User: Which surface of Penicillium guanylate kinase does this 87-residue minibinder cover?

Target: MASSKPQDRRPLVISGPSGAGKGTLIQKLIDAHPNTFKLTVSHTTRQPRPDETDGISYHFVSVETYNSLKSNGGLLEDAMYTDDFYGTSKAALEEIFERQLIPILDIEMNGVQQVKINSEFDARYVFIKPRDLGVLEQRLRGRGTESEEKIQARLERARRELEFAETAGVFDTVIVNDDLEKAYVQLERFIFGLA

Starting binder: MSEEIMELYAGLARELDREFGDEPEALEKLREALAAAMRQGDAVAEEVIEAGREQIPDPDILEDFIYQFEIVLQRQRRILAAQRRRQ

Reply: It covers the target's S18 to Q27 segment, a loop region from R46 to Y58, and an arginine-rich stretch that includes R139, R143 and R154. Binder helices 1 and 4 and the loop before helix 4 supply most of the contacts. All the structures come from a model, and the effects on binding are computed from them rather than measured.

User: What does D17V do in binder helix 1?

Reply: D17 forms salt bridges with target R46 and R49 and hydrogen bonds to target Y58 and Y86. With valine, predicted affinity falls sharply. The model cannot place this mutant reliably, probably because valine offers neither charge nor hydrogen bonding to this polar site.

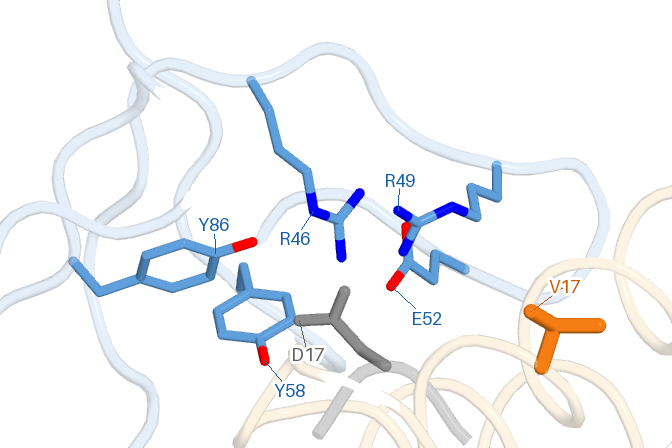
D17V laid onto the parent's pose near target R46, R49, Y58 and Y86, with the old side chain gray, the new one orange and target residues blue. Throughout, dashed lines are the polar contacts of just the one model drawn; a bond that most other predictions lack is treated as absent in the text.

User: What about M6F, on the same helix?

Reply: M6 rests against target T53 and I56. The mutant ranks far worse. Phenylalanine touches the same residues, but the binder shifts and its D17 loses the hydrogen bond to target Y86. The rigid ring may fit poorly where a flexible methionine can adapt.

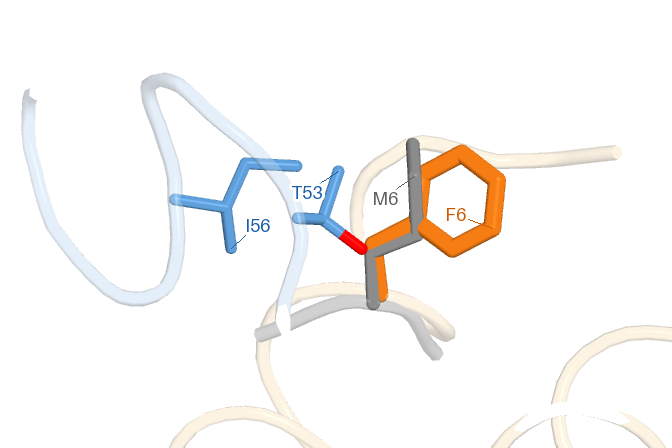
M6F beside target T53 and I56.

User: How does D58W fare, in the loop before helix 4?

Reply: Binder D58 pairs with target R154 and lies against target L140. Predicted affinity is much lower with tryptophan, and no dependable binding arrangement emerges. The lost charge, the added bulk or both could be responsible.

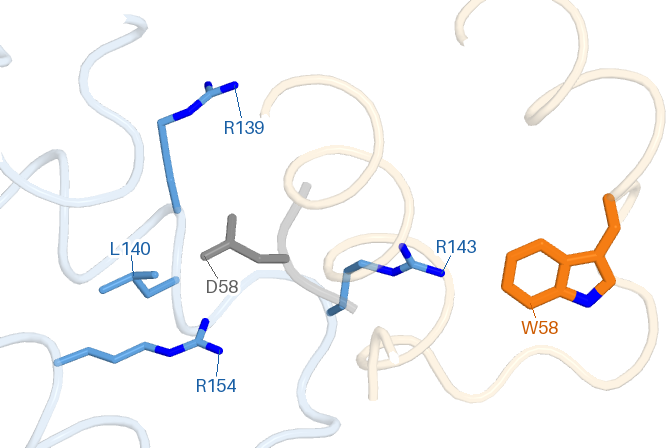
D58W overlaid on the parent's pose among target R139, L140, R143 and R154.

User: And Y67I, in helix 4 itself?

Reply: Y67 contacts target T24 and L180. Predicted affinity rises, so this mutant becomes the parent. Isoleucine keeps only the T24 contact, while binder E15 gains a salt bridge with target K22. Removing the large ring may let the binder settle more comfortably.

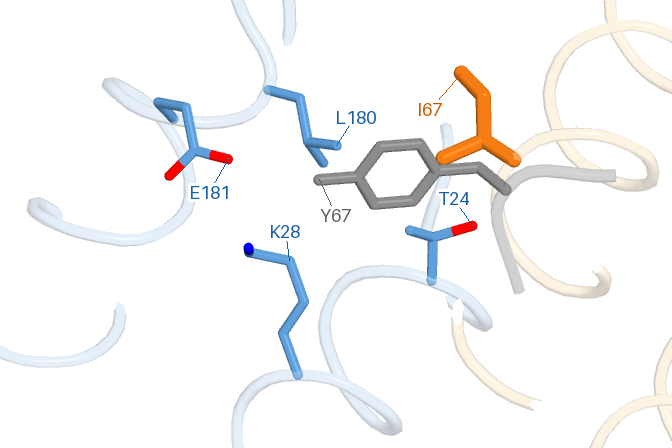
Y67I with target T24, K28, L180 and E181.

User: On that parent, what happens with D17Q?

Reply: Binder D17 still engages target R46, R49, Y58 and Y86. The mutant is predicted to bind far worse, and its placement is uncertain. Glutamine can form hydrogen bonds but is neutral and longer. Taken with valine, this suggests the site needs aspartate's charge, and perhaps its short reach.

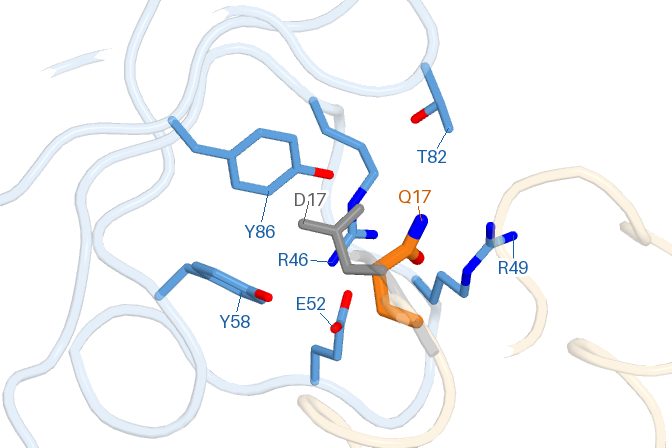
D17Q with target R46, R49, Y58 and Y86.

User: What does reversing a charge with E32K do?

Reply: E32, in binder helix 2, leans on target P50. Predicted affinity is about the same, and the parent stays. Lysine finds no lasting partner on the target, which suggests that this position contributes little.

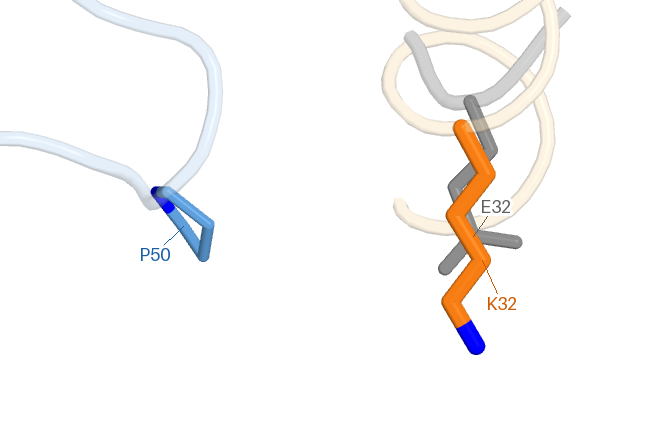
E32K near target P50.

User: How about I61D, in helix 4?

Reply: I61 sits against target S18. The mutant ranks about level with the parent and is not carried forward. Aspartate makes salt bridges with target R139 and R143, but binder E15 loses its bridge to target K22. Gains and losses may cancel, especially since charged groups must shed water to pair.

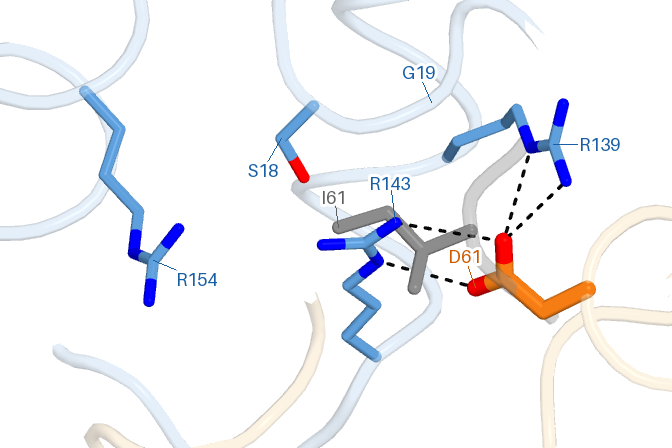
I61D with target S18, R139 and R143.

User: What follows from L16Q, in helix 1?

Reply: L16 only grazes target D51. Predicted affinity falls steeply, and the model finds no convincing way to dock the mutant. So faint a contact does not explain this. Leucine may instead support the binder's own helical packing, which a polar side chain could disturb.

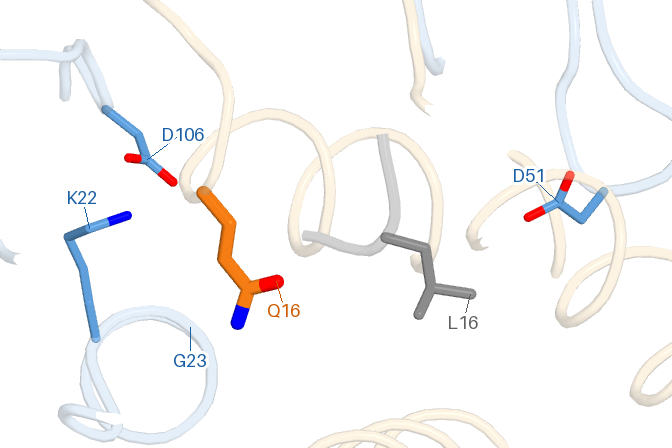
L16Q laid onto the parent's pose, with target K22, G23, D51 and D106.

User: And E3Q, near the binder's N terminus?

Reply: E3 just brushes target I56. Predicted affinity is essentially unchanged, so the parent keeps glutamate. Glutamine rests against that isoleucine, while binder E7 loses its salt bridge with target K38. Removing the charge alone seems to offer little.

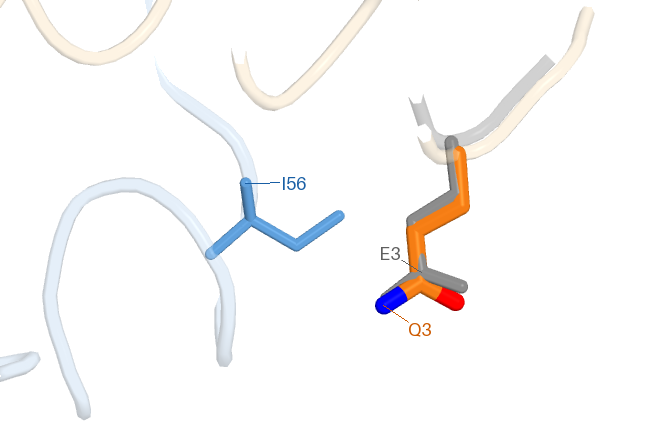
E3Q beside target I56.

User: What is the effect of E15W?

Reply: Binder E15 pairs with target K22 and touches target G23, though it also lies near the negative charge of target D106. This mutant ranks much worse. Tryptophan keeps the G23 contact without the salt bridge, and binder P57 loses its backbone hydrogen bond to target R143. Other mutants lose the K22 bridge harmlessly, so the ring's bulk is the likelier cause.

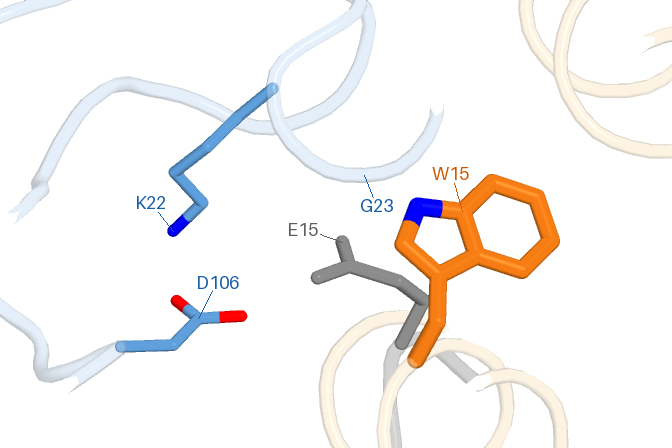
E15W with target K22, G23 and D106.

User: How does V72I compare?

Reply: V72, in binder helix 4, meets target Q27. Predicted affinity is higher with isoleucine, and the change joins Y67I in the parent. The new side chain touches Q27 only lightly here. Elsewhere, binder R78 gains a salt bridge with target D31 and the backbone of binder R53 bonds to target R143, while binder E15 loses its bridge. The benefit may come from a small adjustment of the interface, since the local contact does not account for it.

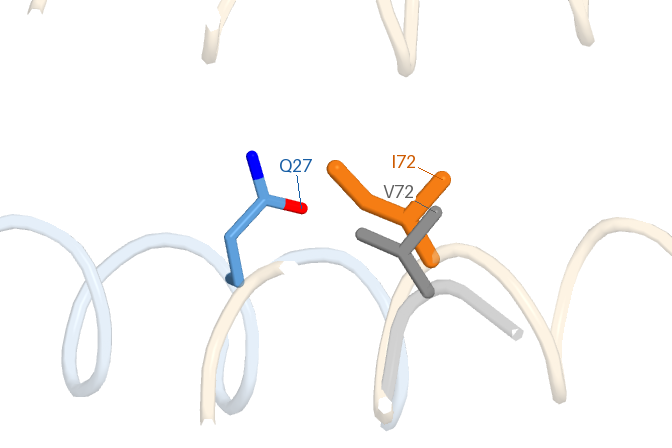
V72I beside target Q27.

User: Back at binder position 3, what does E3R do?

Reply: In this parent, E3 lies against target I56. The mutant is predicted to bind better and becomes the parent. Arginine keeps that contact and makes no salt bridge of its own with the target. Farther away, binder E28 and R31 gain bridges to target R49 and E52 respectively, while binder E7 and D17 lose theirs to target K38 and R49. That rearrangement might help, but the contacts give no clear cause.

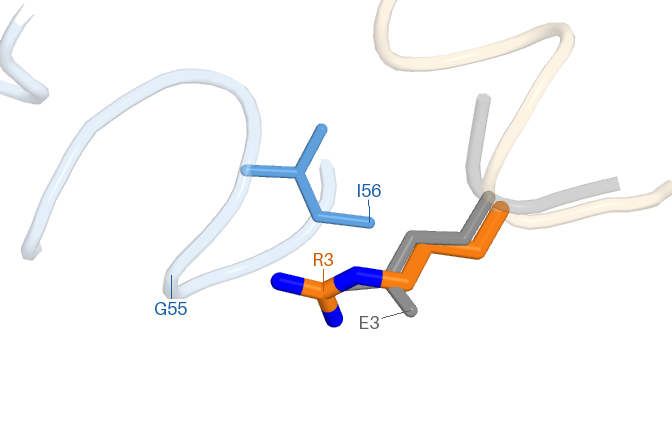
E3R with target G55 and I56.

User: The binder has its own I56. What happens with I56D?

Reply: That loop residue hydrogen bonds through its backbone to target R143. By the model, the mutant is far less likely to bind, and it has no well-defined position on the target. Aspartate could make the same backbone bond, so isoleucine's side chain probably matters for holding the loop in shape.

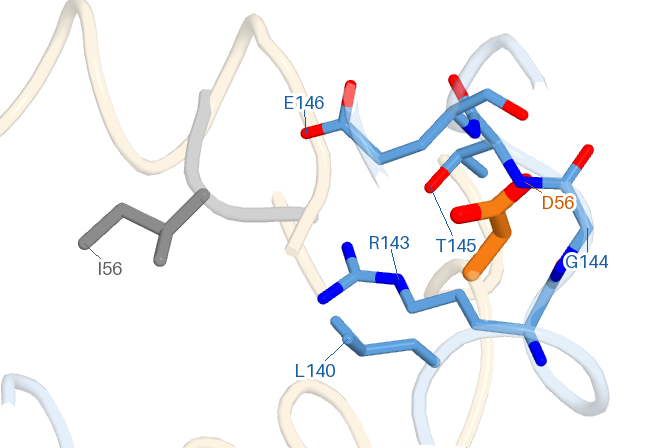
Binder I56D overlaid on the parent's pose near target L140, R143 and E146.

User: What about R14I, in helix 1?

Reply: R14 hydrogen bonds to the backbone of target I56 and S57 and lies against target Y58. Predicted affinity is far lower after the change. Isoleucine touches S57 and Y58, but its side chain cannot donate hydrogen bonds, and nonpolar contact appears to be a poor substitute.

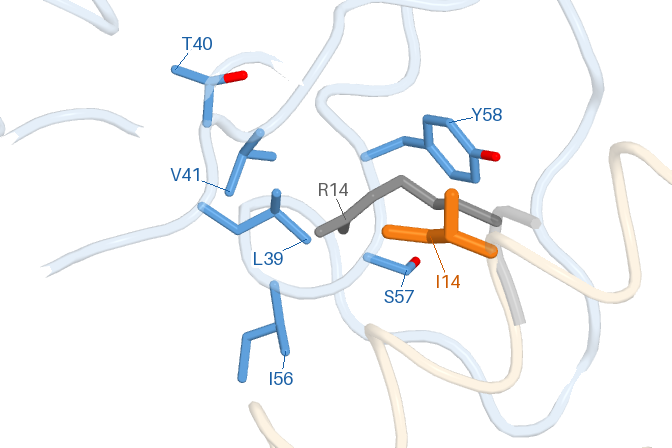
R14I with target I56, S57 and Y58.

User: How does D64F rank?

Reply: D64, in binder helix 4, sits against target G21 and hydrogen bonds to target T24. The mutant ranks far worse than the parent. Phenylalanine spreads over target G21, G23 and T24, but the hydrogen bonds disappear. This glycine-rich segment probably suits a small polar group that can bond to its backbone and to the threonine.

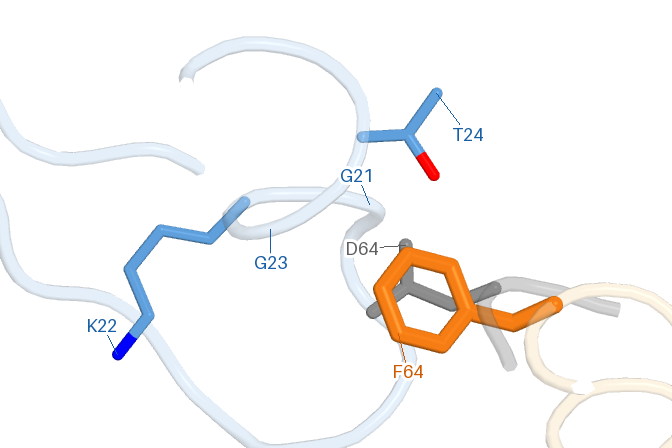
D64F with target G21, K22, G23 and T24.

User: What if I67G removes that position's side chain?

Reply: Binder I67 contacts target T24. Predicted affinity holds roughly steady, and isoleucine stays in the parent. Glycine hardly reaches T24, which suggests that the gain from Y67I owes more to removing tyrosine than to isoleucine's own packing.

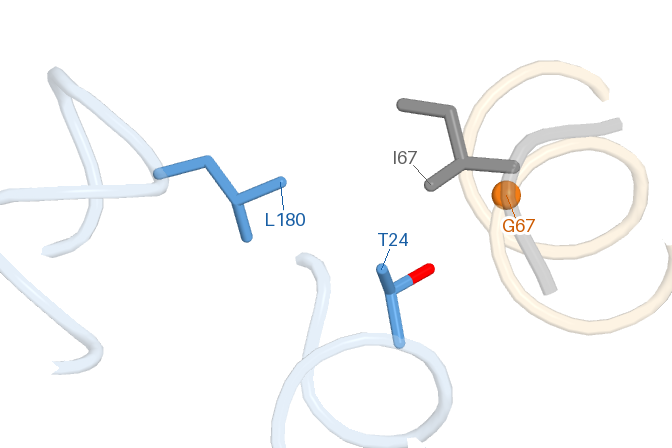
I67G with target T24 and L180.

User: And R3P?

Reply: Binder R3 rests on target I56. The mutant ranks about the same, so arginine is retained. Proline only skims that isoleucine, while binder M6 regains contact with target T53. Proline is often tolerated in a helix's first turn, and the result argues against a specific need for positive charge here.

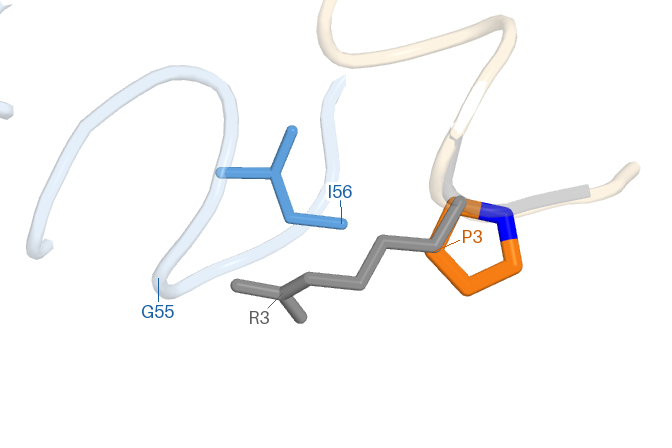
R3P with target G55 and I56.

User: Which design ranks best overall?

Reply: The one carrying E3R, Y67I and V72I. Its predicted affinity is far higher than the starting binder's, and its interface is modelled with confidence.

Its sequence is: MSREIMELYAGLARELDREFGDEPEALEKLREALAAAMRQGDAVAEEVIEAGREQIPDPDILEDFIIQFEIILQRQRRILAAQRRRQ

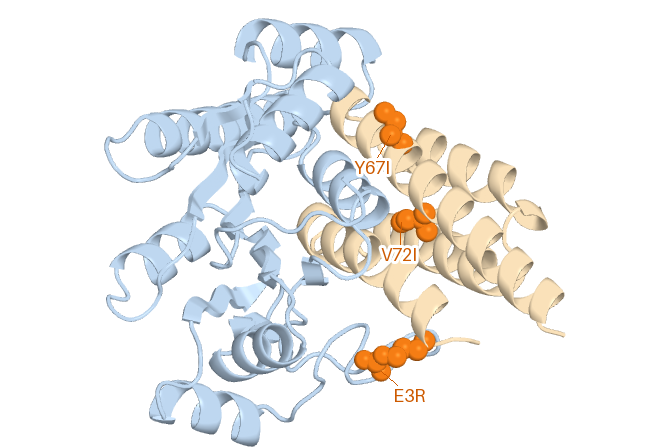
The whole final complex, with the target pale blue, the binder pale orange and the side chains that differ from the start as orange spheres.

User: What does this target want from a binder?

Reply: The predictions favor well-placed polar anchors. On binder helix 1, these are aspartate at 17, facing target R46 and Y58, and arginine at 14, reaching the backbone of target I56 and S57. Farther along the binder, they are aspartate at 58 for target R154 and aspartate at 64 for target T24. The model also favors keeping binder L16 and I56, probably as hydrophobic support for those regions.

Along helix 4, it prefers something smaller than tyrosine at 67, and isoleucine over valine at 72. At binder position 3, arginine ranks above glutamate and proline does about as well as arginine, while positions 32 and 61 tolerate the changes tried.

The predictions argue against neutralizing the anchors or putting large aromatic rings at binder positions 6, 15, 58 and 64. As I61D shows, new salt bridges need not raise predicted affinity, so each change is best judged across the whole interface.